# Side-chain chemistry of a minibinder against a Stentor Cyanovirin-N domain

The site on the Cyanovirin-N domain-containing protein of Stentor coeruleus mixes aromatic and aliphatic side chains with acidic residues and exposed strand backbone. A binder must cover the nonpolar surface while finding partners for the polar groups it shields from water.

Target sequence: MIAALLFFYLPLAYSQECFDINEVDFTFYCRSGSDDWIVSSDYPNGLWATVISNPNLVWAVIPESDFIWKNPTYGACNITVTKSFFLIASATSVNLYLVCDDYATATINDLNSCKATYGSVSICDMTSAIKTGLNELKIEAQNTGGNGGLSYKLEVNIRL

Starting 64-residue minibinder: MSELAKRVKKVFLEGMEEEGSDEFEATSPELLEKLFEIVKEFYSEDEARIYVEQLAKSGKVKKN

All structures and binding outcomes here are computed, not measured. Each step mutates the template, the best binder so far, and is compared with it. The template changes only where stated.

## 1. V39A

V39A is predicted to be damaging. V39, in the binder's second helix, grazes target F86 and I88, whereas alanine makes no steady contact. Even this marginal nonpolar cover may matter, or valine may support the binder's own fold.

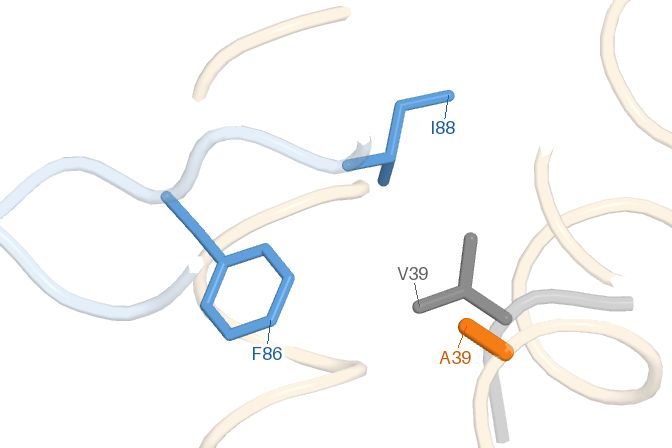
V39A beside target F86 and I88, with the old side chain gray, the new one orange and target residues blue. In every panel, a dashed line is a polar contact in that particular model; the text counts only contacts that most of the models share.

## 2. L4F + E47R

The model makes L4F + E47R far less likely to bind. Position 4, in the first helix, keeps its contact with target I88. Position 47, in the third, keeps target F86 and adds L134, while binder F12 gains I88. Added contacts do not explain the loss, though a bulkier ring or a charge against nonpolar surface could be costly.

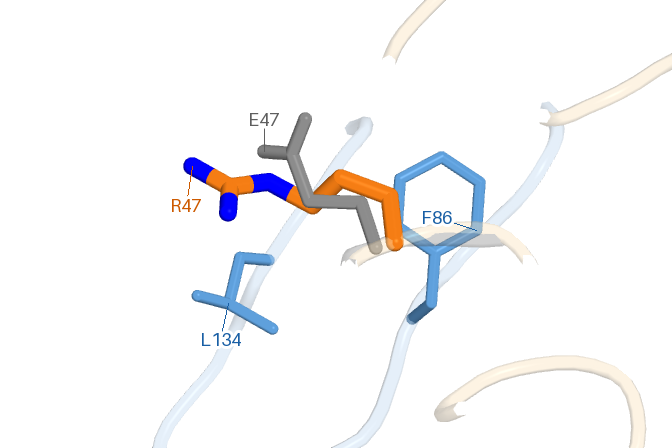
E47R with target F86 and L134.

## 3. E47K + K57Y

E47K + K57Y is predicted to be tolerated and is not retained. Lysine lies against target F86 as glutamate does. In the binder's third helix, Y57 gives up the salt bridge to target D35 and only brushes R31. Neither original charge appears essential, although the mutations could offset each other.

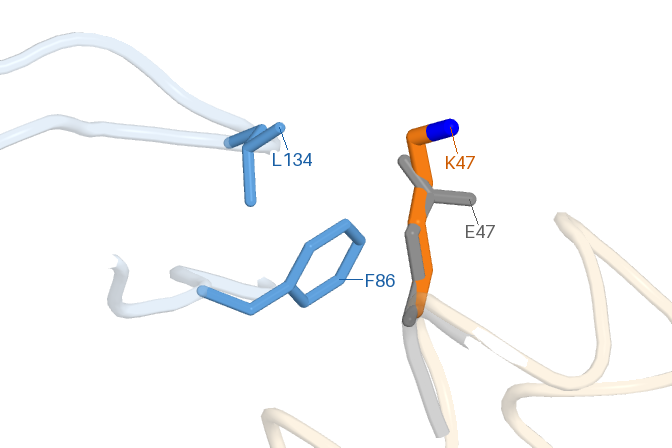
E47K with target F86 and L134.

## 4. K57L

With K57L, the binder is less likely to bind, by the model. Leucine still touches target D35 but cannot pair with its charge. Since step 3 also removes the salt bridge, the cost may come from placing a wholly nonpolar group beside a carboxylate.

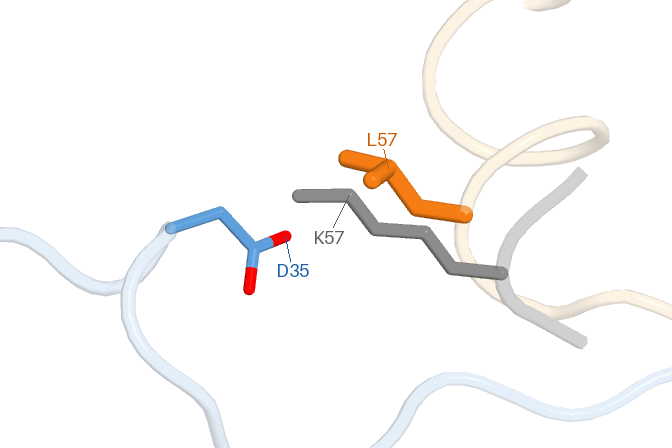
K57L with target D35.

## 5. T27D

T27D is predicted to be neutral. Neither side chain at this binder loop position contacts the target steadily. Binder S58 gains a backbone hydrogen bond to target R31, without evident benefit.

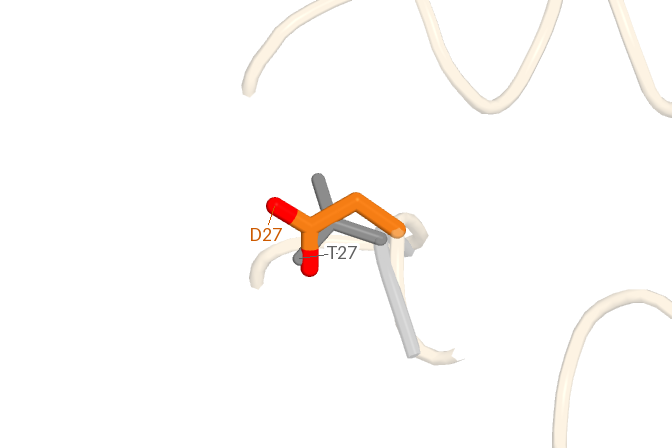
T27D, with no target residue near enough to draw.

## 6. M16H + V61D

Together, M16H + V61D are predicted to be damaging. Binder M16, in the first helix, and V61, in the second strand, both rest against target F26. Their polar replacements leave it, D61 merely skims target R31, and the pose shifts. Lost cover of the aromatic ring is a plausible cause.

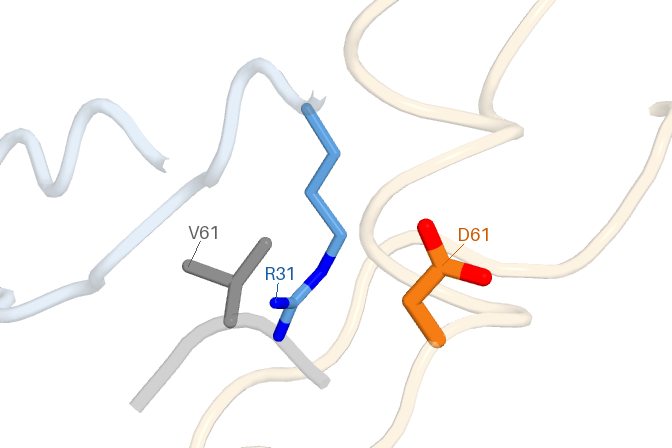
V61D near target R31, with the old binder laid onto the new pose.

## 7. Y51H + V61L

Y51H + V61L makes binding less likely in the model. In the binder's third helix, histidine keeps tyrosine's contacts with target F86 and I88, but is smaller and more polar. Binder L61 loses target F26 and finds no steady partner. Either change could weaken the nonpolar packing.

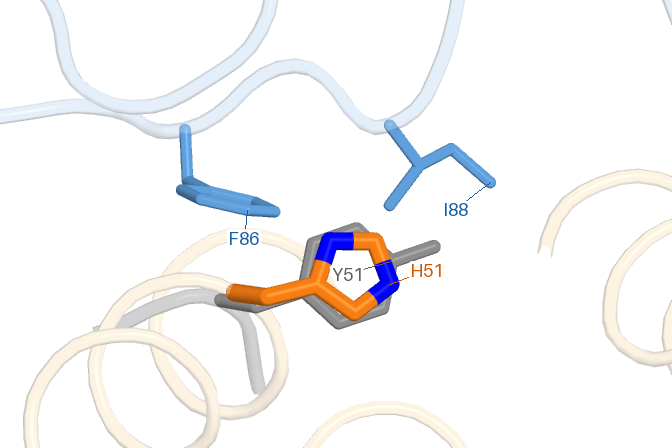
Y51H with target F86 and I88.

## 8. Y43W + V61L

Y43W + V61L is predicted to be severely damaging. Tryptophan, in the binder's second helix, keeps target F86 and reaches G133. Binder L61 trades target F26 for F28, and binder I50 loses target F85. The larger side chains may disturb the fit, but their effects cannot be separated.

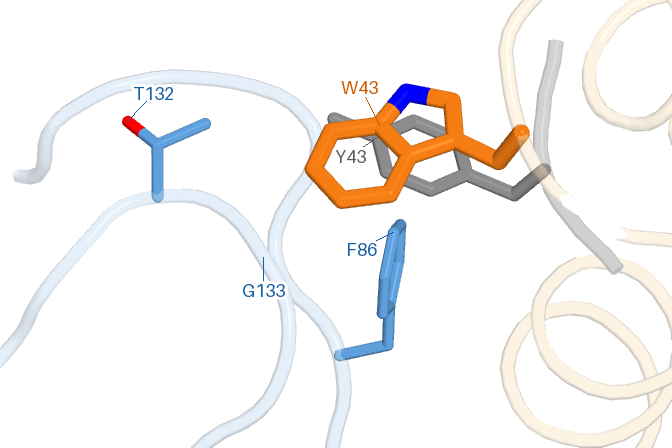
Y43W with target F86, T132 and G133.

## 9. L4F + E47D

By the model, L4F + E47D is less likely to bind. Binder F4 still meets target I88, and D47 still meets target F86, so the contacts offer no explanation. L4F is shared with step 2, which casts suspicion on the ring without isolating it.

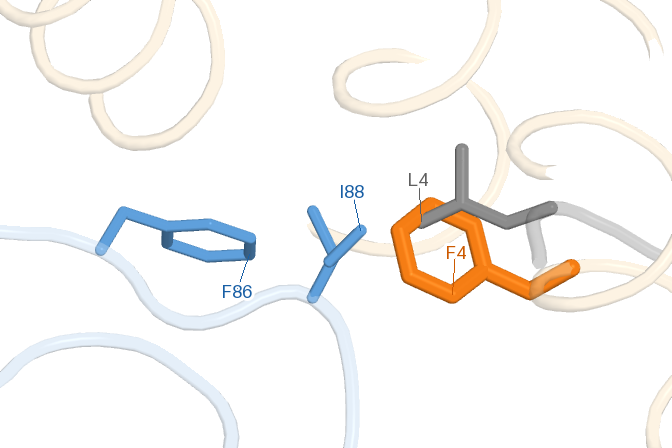
L4F with target F86 and I88.

## 10. E47A + Y51F

E47A + Y51F is predicted to be advantageous and becomes the template. Binder A47 contacts target L134 as well as F86, and F51 adds target F26 to F86 and I88. Binder L4 gains target F86, while Q54 stops packing against it. Removing a carboxylate and a hydroxyl probably makes this nonpolar patch easier to bury, though neither mutation is tested alone.

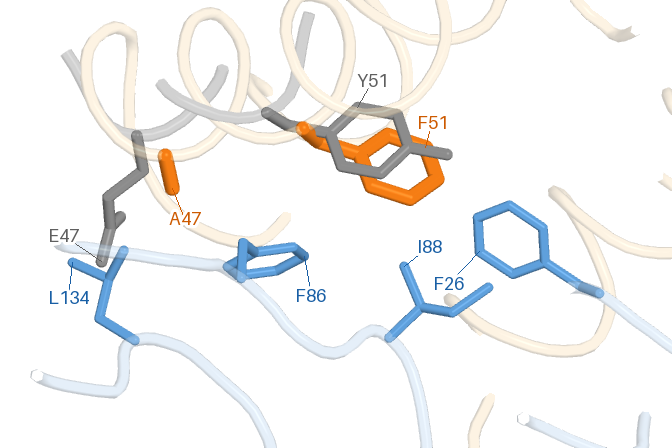
Y51F and E47A with target F26, F86, I88 and L134.

## 11. I50V

I50V is predicted to be tolerated but is not adopted. In the binder's third helix, valine retains target S84 and F85 and adds F86 and L134, while binder Q54 loses F85. Either branched side chain seems adequate.

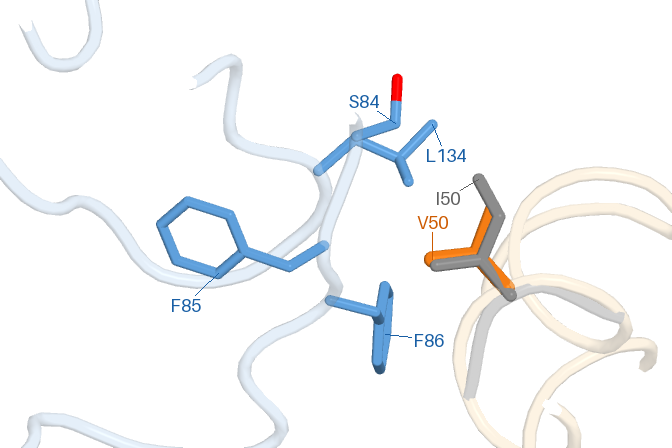
I50V with target S84, F85, F86 and L134.

## 12. L13M + K63F

L13M + K63F leaves binding about as likely, by the model. Binder position 13, in the first helix, moves from target V24 to F19. Position 63, in the second strand, moves from target N22 to V24. One nonpolar group may simply replace another over V24.

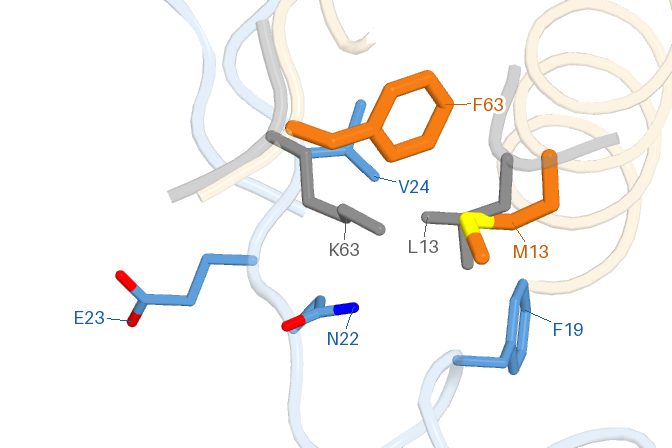
K63F and L13M with target F19, N22, E23 and V24.

## 13. F51Y + K60Y

The pair F51Y + K60Y is predicted to be neutral, so binder F51 stays. The restored tyrosine contacts the same target F26, F86 and I88. Binder Y60 keeps lysine's backbone hydrogen bond to target T27. This hints that E47A matters more in step 10, although K60Y could mask a cost of the hydroxyl.

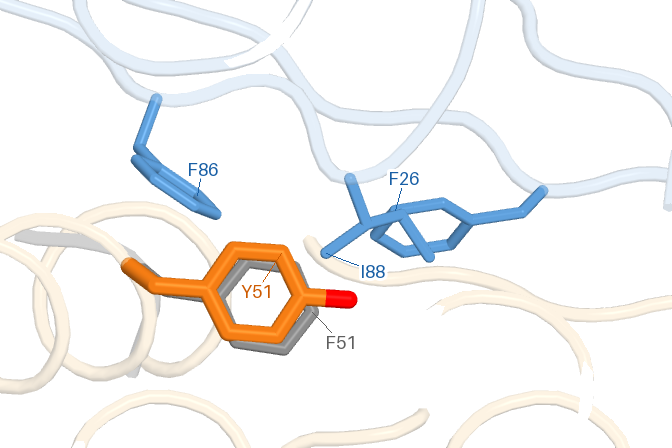
F51Y with target F26, F86 and I88.

## 14. M16P

M16P is predicted to be tolerated. Binder M16 lies against target V24 in this template, and proline makes no steady contact. That contact therefore looks dispensable, which points tentatively to V61D in step 6, although that step uses another template.

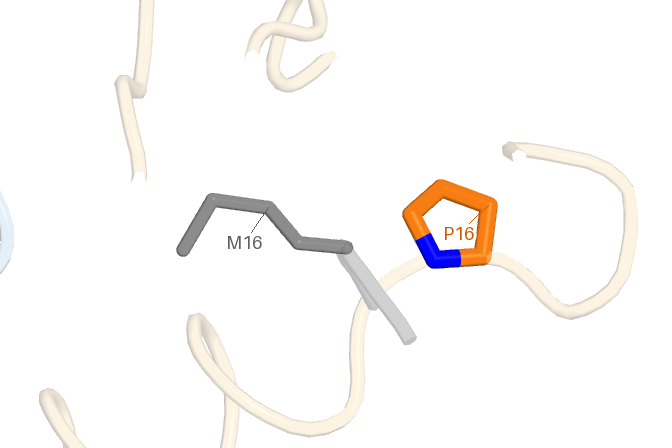
M16P, with the old binder laid onto the new pose and no target residue near enough to draw.

## 15. L13F + K57N

With L13F + K57N, the predicted likelihood of binding changes little. Binder F13 keeps target V24 and adds N22. N57 loses both the salt bridge to target D35 and an unfavorable approach to target K83, and only grazes Y29. These effects may cancel, and binder G59 also gains a backbone hydrogen bond to target T27.

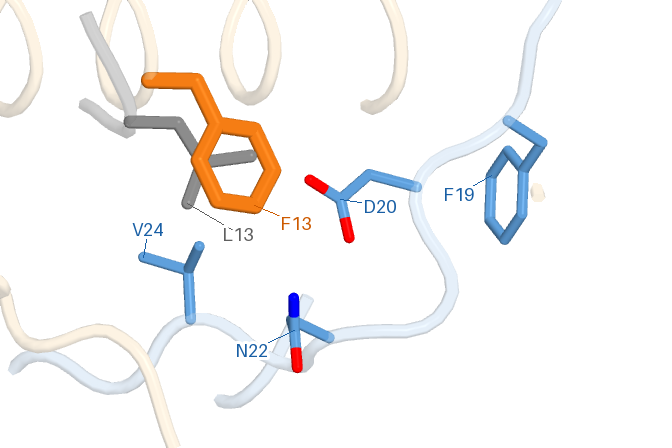
L13F with target F19, D20, N22 and V24.

## 16. K62F

K62F is also predicted to be tolerated. The binder's second strand keeps its backbone hydrogen bond to target D25, and the ring now lies against that residue. The main chain probably does the work here.

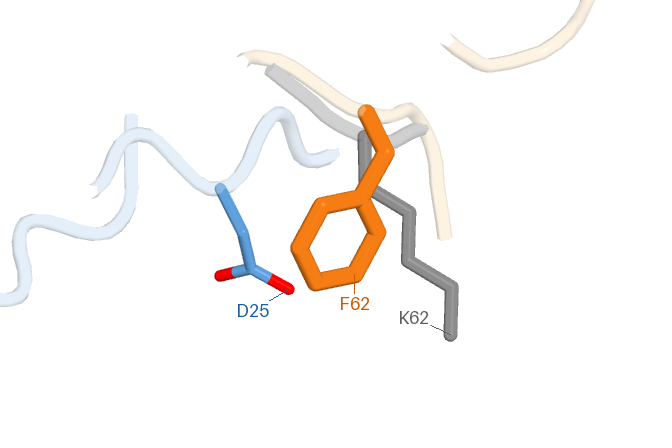
K62F with target D25.

## 17. L4A

L4A is predicted to be advantageous and is carried forward. Binder L4 packs against target F86 and I88, whereas alanine only brushes I88, and binder L13 gains target N22. A smaller side chain may let the first helix settle better, consistent with the losses in both L4F variants.

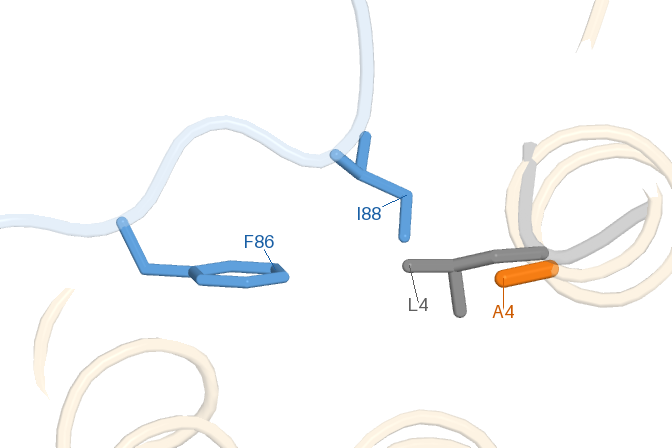
L4A with target F86 and I88.

## What the predictions favor

The best design carries L4A + E47A + Y51F. By the model, it is far more likely to bind than the start, and its interface is predicted with confidence.

Final sequence: MSEAAKRVKKVFLEGMEEEGSDEFEATSPELLEKLFEIVKEFYSEDAARIFVEQLAKSGKVKKN

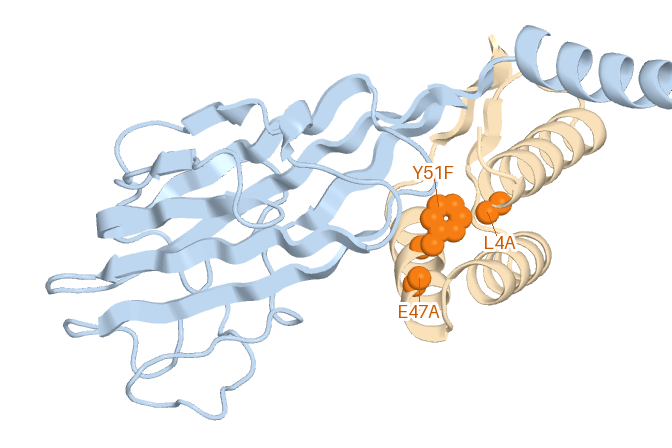
The final complex, with the target pale blue, the binder pale orange and the side chains that differ from the start as orange spheres.

The predictions favor close nonpolar cover of target F26, F86 and I88. On the binder, this means an aromatic ring at 51, either phenylalanine or tyrosine, supported by F12, V39, Y43 and V61, with isoleucine or valine at 50. Alanine is favored at 4 and, with less direct evidence, at 47.

Polar contacts border this patch. The binder's second strand pairs with the target backbone around D25 and appears permissive about side chains at 60, 62 and 63. Binder K9, Q54 and S58 also hydrogen-bond to the target backbone, but are untested. Binder position 57 seems to suit lysine or another side chain with a polar group.

The predictions disfavor binder V39A and K57L directly. L4F, Y43W, Y51H, V61D, V61L, E47R, E47D and M16H appear only in damaging pairs, so they warrant caution without individual blame. Throughout, the modelled fit seems to matter more than added bulk or extra contacts.